# Fitting a two-helix minibinder to a helical repeat protein

The surface under the binder ran from a nonpolar stretch of helices, past a central tyrosine and a short loop, to a pair of arginines. It belonged to a tetratricopeptide repeat-like domain-containing protein from Betaproteobacteria.

Our target: MRGQAGLWKESDALLKANLIKSHSPYYLMSQLGSNAKKQGRTADALDWYSQAFAKSEGPATRLQWGSSYLSALVDMAPQDSKRIEQTASQLITEAANQQGAFYERSARSLQRVGQKLAAWNGKGEHKDVIQRLRQQITPVCAKLPAEGGQKAVCEGVIKA

Our starting binder: SSDADDLLESLLDEMEFMMDELEDMRREAANGGSSDAEAREIRDVEFIFRFIMTLYQSVKRSQ

Folding the sequences together gives this model.
């Protein structure tokens, strides 16, 4: 396995070789992002997570990978409030345009978004961002039927 | 910890994440039947999981 730098290089090369063959490359991109993060290559890590989101298709999958990208932004670039707001806002927009966004897998993705944003705003330092996101999601939740649980989940996503 | 330990941790974290996602996808498929696209995604993720596991084992053997 050569030296320690060789392990990372060989691992990344094998992962990249599989990217062009995969129909779900976002899992390989996620691994490449994690490898970059462990090496302290923050910009590269965020780029891999951004690509994982960009390459994801299908409504539930996009909410999952958008949630993962948002988590990476909060973890590795919490000062980039503009990008964090843009990403969260995109996920609310996409959730508004699909059936079942507040059920099962998709609900869990959106709940993770809310938990990350609440932690990110733990001292109220991003109150304006949270308030804008609440304003955006409120009409989305208002259109949901009261029965079935989706409305309650939706109303709980962006925490005051 | 070494670079090898960090890489092994990175691979384990990804495998745990993938197991959670597979569980969710399989539950949704069982509840409403799967489309061809959803079935393909499950197979892709299963393949990638095995690939990540093989990579993990290769790194561990190189210790």

Every structure and every effect on binding here came from calculation, with nothing measured at the bench. Each variant was built on, and compared with, the best design so far, which I'll call the reference. Edited residues are always the binder's, and the partners they touch are the target's.

## 1. Positions 21 and 25

We began with glutamate 21 to glutamine and methionine 25 to leucine. Glu21 lay against the target's Tyr27 and Gln64 and formed a salt bridge with Arg105, which Met25 also touched.

Predicted binding was improved, and both edits entered the reference. Gln21 hydrogen-bonded to Tyr27 and Gln64, while Leu25 only grazed the target. An amide, able to both donate and accept hydrogen bonds, may suit this spot, though neither edit was tested alone.

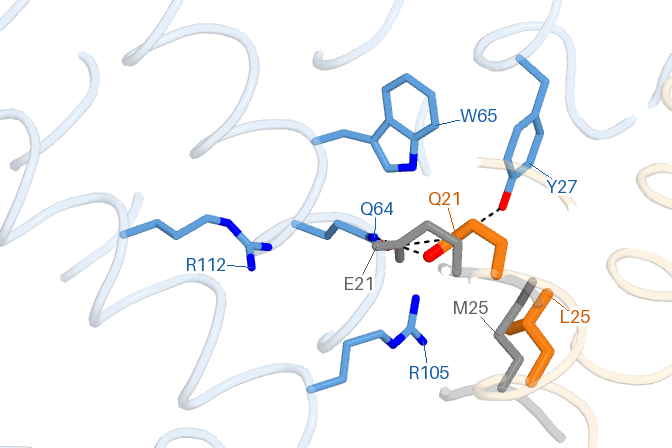
Glutamate 21 to glutamine and methionine 25 to leucine, with old side chains gray, new ones orange, and target residues including Tyr27, Gln64 and Arg105 blue. Only one of the repeated predictions is pictured each time, with dashes for its possible hydrogen bonds; the description keeps to bonds found in a majority of the models.

## 2. Positions 2, 17 and 18

Next came serine 2 to tyrosine, phenylalanine 17 to tryptophan and methionine 18 to phenylalanine. Ser2 brushed the target's Gln4, Phe17 met Tyr27 and Trp65, and Met18 met Tyr27.

The result was a predicted loss. Tyr2 reached Lys38 and Trp17 added Gln64, but the binder shifted, perhaps to accommodate the larger rings.

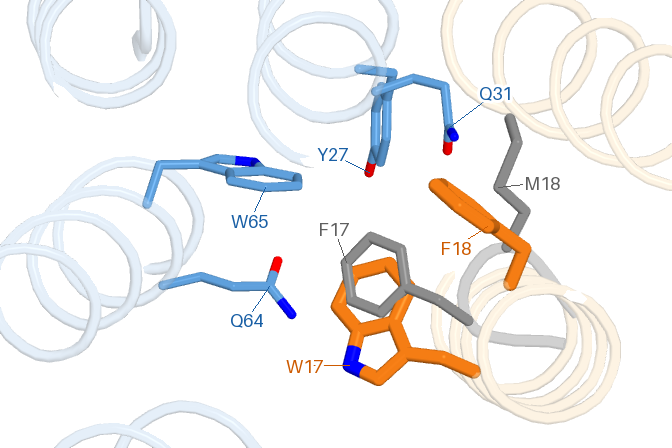
Phenylalanine 17 to tryptophan and methionine 18 to phenylalanine, beside target Tyr27 and Trp65.

## 3. Positions 10, 44 and 62

Consider serine 10 to alanine, aspartate 44 to phenylalanine and serine 62 to alanine. Ser10 hydrogen-bonded to the target's Gln31 and Ser34, Asp44 bonded to its loop at His23 and Ser24, and Ser62 hardly made contact.

Predicted binding was greatly reduced. Phe44 lay against Ser22, Ser24, Tyr27 and Leu28, but both sets of hydrogen bonds disappeared, a plausible cost.

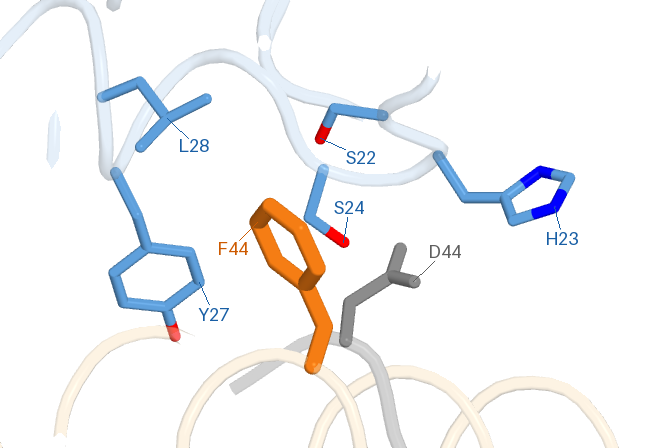
Aspartate 44 to phenylalanine, beside target Ser22, His23 and Ser24.

## 4. Positions 4, 17 and 21

This variant combined alanine 4 to isoleucine, phenylalanine 17 to tyrosine and glutamine 21 to phenylalanine. Ala4 skimmed the target's Gln4 and Leu7, Phe17 touched Tyr27 and Trp65, and Gln21 bonded to Tyr27 and Gln64.

The set was predicted to be very harmful. Ile4 made firmer contact and Tyr17 bonded to Ser68, but losing Gln21's hydrogen bonds may have outweighed both.

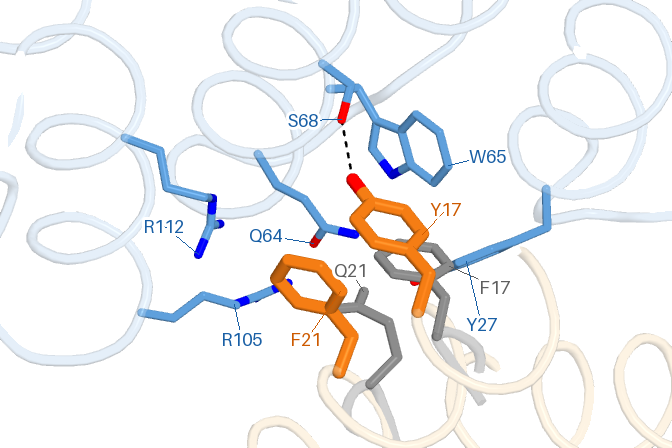
Glutamine 21 to phenylalanine and phenylalanine 17 to tyrosine, near target Tyr27, Gln64 and Ser68.

## 5. Positions 3 and 40

Now take aspartate 3 to glutamate and arginine 40 to alanine. Asp3 rested on the target's Gln4 and Trp8, and Arg40 on His23.

Predicted binding was essentially unchanged, so the reference stayed. The binder moved and Glu3 came free, while Ala40 still touched His23. Neither original side chain seemed essential.

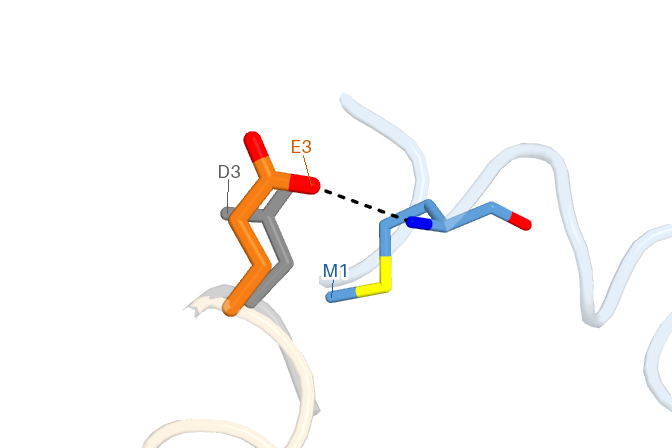
Aspartate 3 to glutamate near target Met1, with the old binder overlaid on the new pose.

## 6. Positions 9 and 24

Here the edits were glutamate 9 to glutamine and aspartate 24 to tryptophan. These acids formed salt bridges with the target's Lys38 and Arg108, respectively.

A large predicted loss followed. Trp24 still touched Arg105, but both bridges vanished and the binder shifted. Removing negative charge opposite basic residues probably hurt.

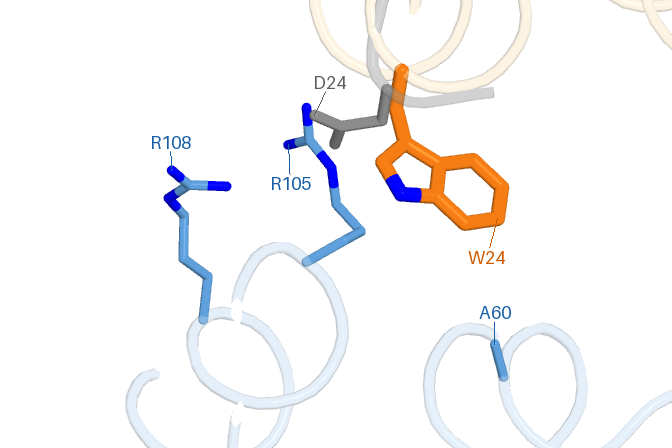
Aspartate 24 to tryptophan, beside target Arg105 and Arg108.

## 7. Positions 18, 21 and 52

Then came methionine 18 to phenylalanine, glutamine 21 to methionine and isoleucine 52 to leucine. Met18 touched the target's Tyr27, Gln21 bonded to Tyr27 and Gln64, and Ile52 grazed Leu15 and Gln31.

Predicted binding was sharply reduced. In a shifted pose, Phe18 and Met21 both reached Trp65, and Leu52 settled against Gln31. Again, nonpolar contact apparently failed to replace the glutamine's hydrogen bonds.

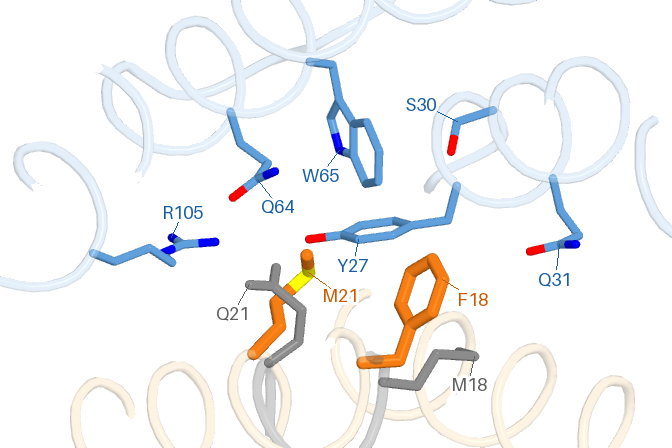
Glutamine 21 to methionine and methionine 18 to phenylalanine, near target Tyr27, Gln64 and Trp65.

## 8. Positions 3 and 62

Near the binder's ends, we had aspartate 3 to leucine and serine 62 to aspartate. Asp3 contacted the target's Gln4 and Trp8, while Ser62 brushed Arg2 and Leu7.

This pair was predicted to be strongly harmful. Leu3 kept only Gln4, Asp62 stayed marginal, and the binder moved, breaking its Glu9 bridge to Lys38. These changes don't readily explain so large an effect.

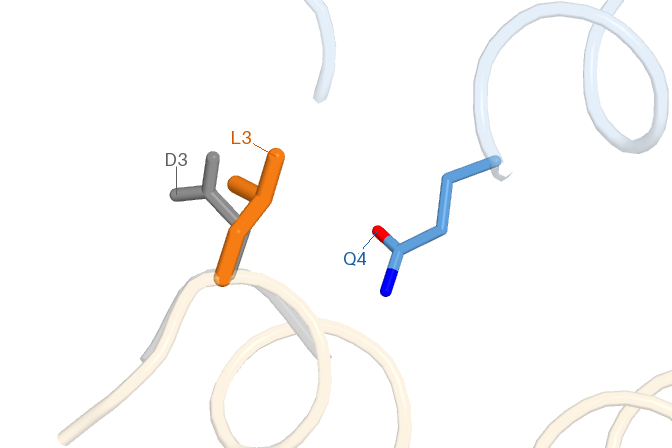
Aspartate 3 to leucine near target Gln4, with the old binder overlaid on the new pose.

## 9. Positions 11, 28 and 51

What about leucine 11 to histidine, glutamate 28 to serine and phenylalanine 51 to tryptophan? Leu11 touched the target's Gln31, Glu28 paired with Arg105, and Phe51 nestled among Leu14, Leu15, Asn18 and Leu28.

The predicted loss was large, and the binder could not be placed reliably. Tryptophan might overfill that leucine-rich patch, but without trustworthy contacts this remained a guess.

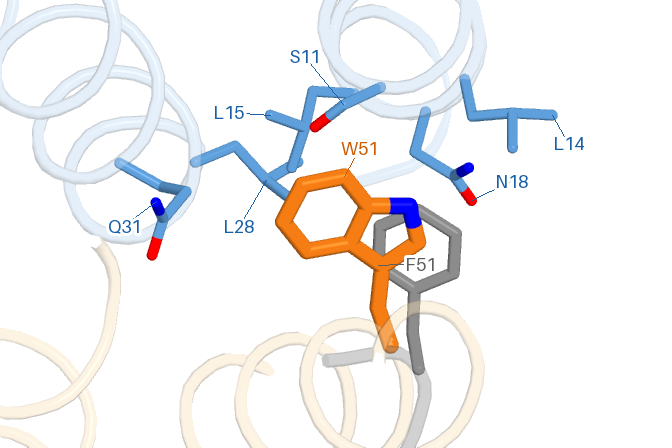
Phenylalanine 51 to tryptophan, overlaid on the earlier pose near target Leu14, Leu15 and Leu28.

## 10. Positions 10 and 28

This variant carried serine 10 to tyrosine and glutamate 28 to tryptophan. Ser10 bonded to the target's Gln31 and Ser34, and Glu28 bridged to Arg105.

Predicted binding was much reduced. Tyr10 bonded to Gln31, Ser34 and Asn35, yet Trp28 found no stable partner and the start of the first helix lost contacts. Crowding by the tyrosine or the missing salt bridge could have been responsible.

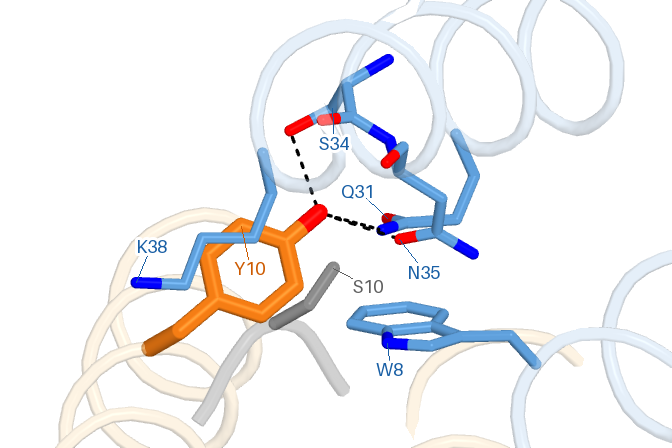
Serine 10 to tyrosine, among target Trp8, Gln31, Ser34, Asn35 and Lys38.

## 11. Positions 18 and 52

Next were methionine 18 to arginine and isoleucine 52 to phenylalanine. Met18 leaned on the target's Tyr27, and Ile52 lightly touched Leu15 and Gln31.

Together they were predicted to be very harmful. No dependable pose emerged, so I can only suggest that a buried charge or added bulk fitted poorly.

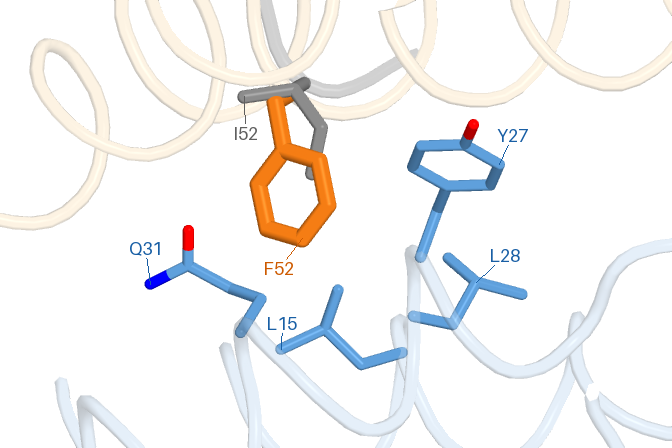
Isoleucine 52 to phenylalanine, overlaid on the earlier pose near target Leu15 and Gln31.

## 12. Positions 11 and 40

Consider leucine 11 to alanine and arginine 40 to asparagine. Leu11 sat against the target's Gln31, and Arg40 against His23.

This brought a steep predicted loss. Asn40 kept His23, whereas Ala11 lost contact. Since position 40 had tolerated alanine, the missing leucine was the likelier cause.

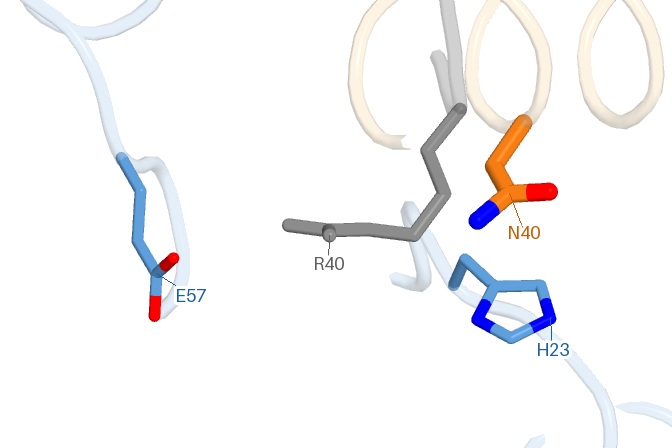
Arginine 40 to asparagine, beside target His23 and Glu57.

## 13. Positions 3, 44 and 55

Here we had aspartate 3 to glutamate, aspartate 44 to phenylalanine and leucine 55 to phenylalanine. Asp3 touched the target's Gln4 and Trp8, Asp44 bonded to the loop, and Leu55 met Ser11 and Leu15.

The combination was predicted to be harmless, and the reference stood. Phe44 again reached Tyr27 and Leu28, while Phe55 covered Glu10, Ser11 and Leu14. New packing may have offset the lost loop bonds, so Phe44 alone hardly explained variant 3.

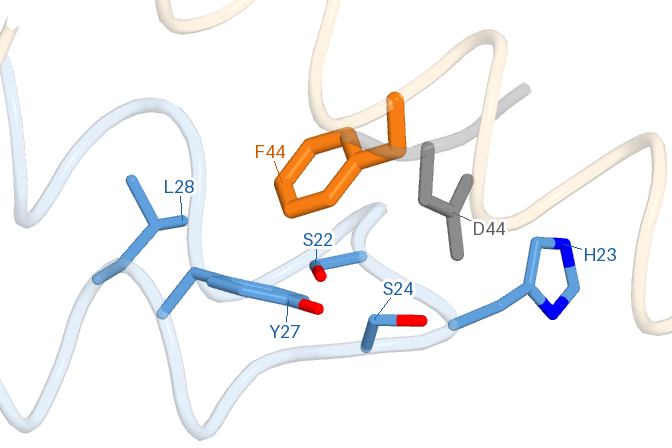
Aspartate 44 to phenylalanine, near target Ser24, Tyr27 and Leu28.

## 14. Positions 6, 47 and 55

Now take aspartate 6 to serine, phenylalanine 47 to isoleucine and leucine 55 to histidine. Asp6 lay on the target's Trp8, Phe47 grazed Asn18, and Leu55 touched Ser11 and Leu15.

This was a predicted gain, and all three edits joined the reference. His55 rested against Trp8 and Ser11, while Ser6 and Ile47 had no lasting partners. A polar ring may suit that mixed surface, though its contribution wasn't isolated. The binder's Glu14 gained hydrogen bonds to Gln31 and Ser34, but those had also appeared in losing variants.

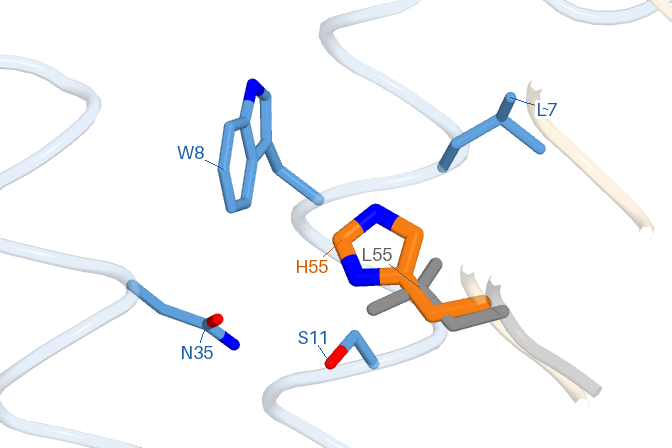
Leucine 55 to histidine near target Trp8 and Ser11, with the old binder overlaid on the new pose.

## 15. Positions 3, 24 and 44

Then came aspartate 3 to glutamate, aspartate 24 to glutamate and aspartate 44 to phenylalanine. Asp3 now had no regular partner, Asp24 bridged to the target's Arg108, and Asp44 bonded to Ser22, His23 and Ser24.

Predicted binding was greatly reduced, and the binder's placement became uncertain. Perhaps this reference depended more on the loop bonds, or glutamate was too long at position 24.

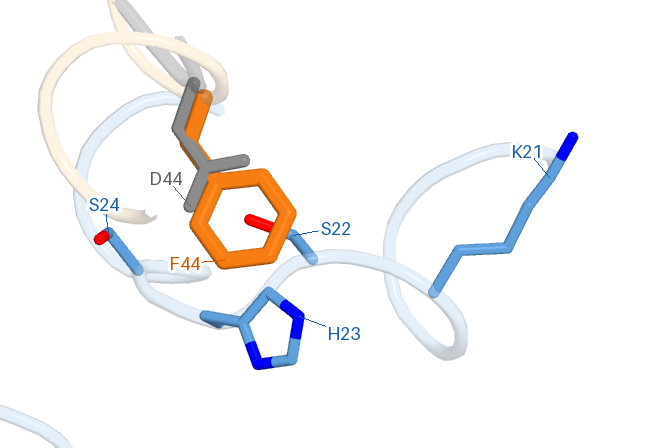
Aspartate 44 to phenylalanine, overlaid on the earlier pose near target Ser22, His23 and Ser24.

## 16. Positions 17 and 25

This variant paired phenylalanine 17 to isoleucine with leucine 25 to isoleucine. Phe17 skimmed the target's Gln64 and Trp65, as Leu25 did Tyr27 and Arg105.

The pair was predicted to be harmful. Ile25 settled on Arg105, Ile17 lost touch, and the binder shifted, giving up hydrogen bonds from its Ser10 and Glu14. Side chains branched near the backbone may have sat awkwardly in this helix.

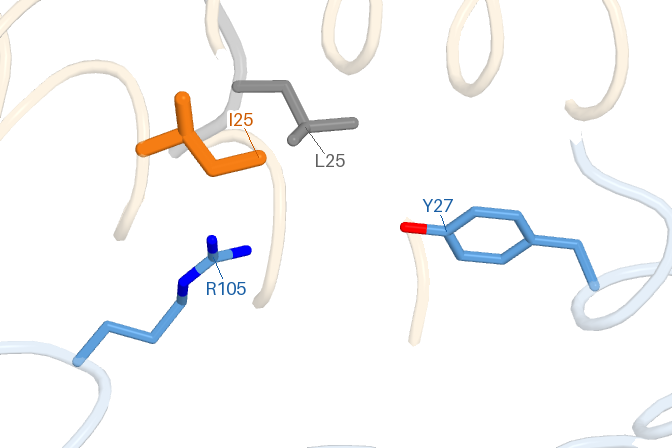
Leucine 25 to isoleucine, beside target Tyr27 and Arg105.

## What this target wants

Variant 14 was the best overall, with a large predicted gain over the start. It carried aspartate 6 to serine, glutamate 21 to glutamine, methionine 25 to leucine, phenylalanine 47 to isoleucine and leucine 55 to histidine.

Its sequence: SSDADSLLESLLDEMEFMMDQLEDLRREAANGGSSDAEAREIRDVEIIFRFIMTHYQSVKRSQ

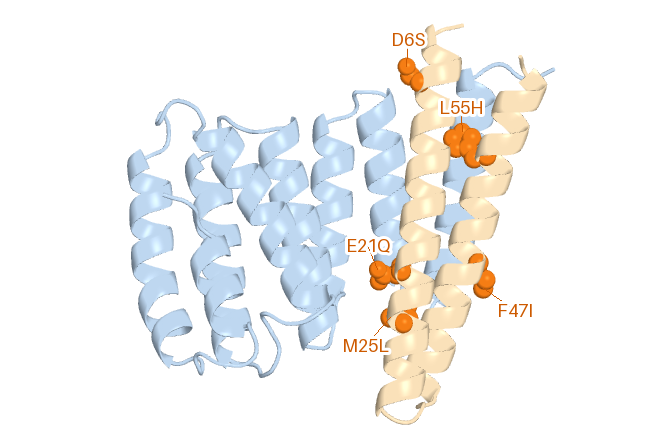
The final complex, with the target pale blue, the binder pale orange, and side chains differing from the start as orange spheres.

On the binder's first helix, the predictions favored an amide at 21 for the target's Tyr27 and Gln64, acids at 24 and 28 facing Arg108 and Arg105, and a small hydrogen-bonding residue at 10 beside leucine at 11. On the second, they favored keeping aspartate at 44 for the loop and phenylalanine at 51 for the leucine patch, with histidine at 55 against Trp8.

Because edits came in groups, these preferences remained inferences. The predictions generally disfavored trading hydrogen bonds or salt bridges for nonpolar bulk, and placing large rings or charge at binder position 18, even where new contacts appeared.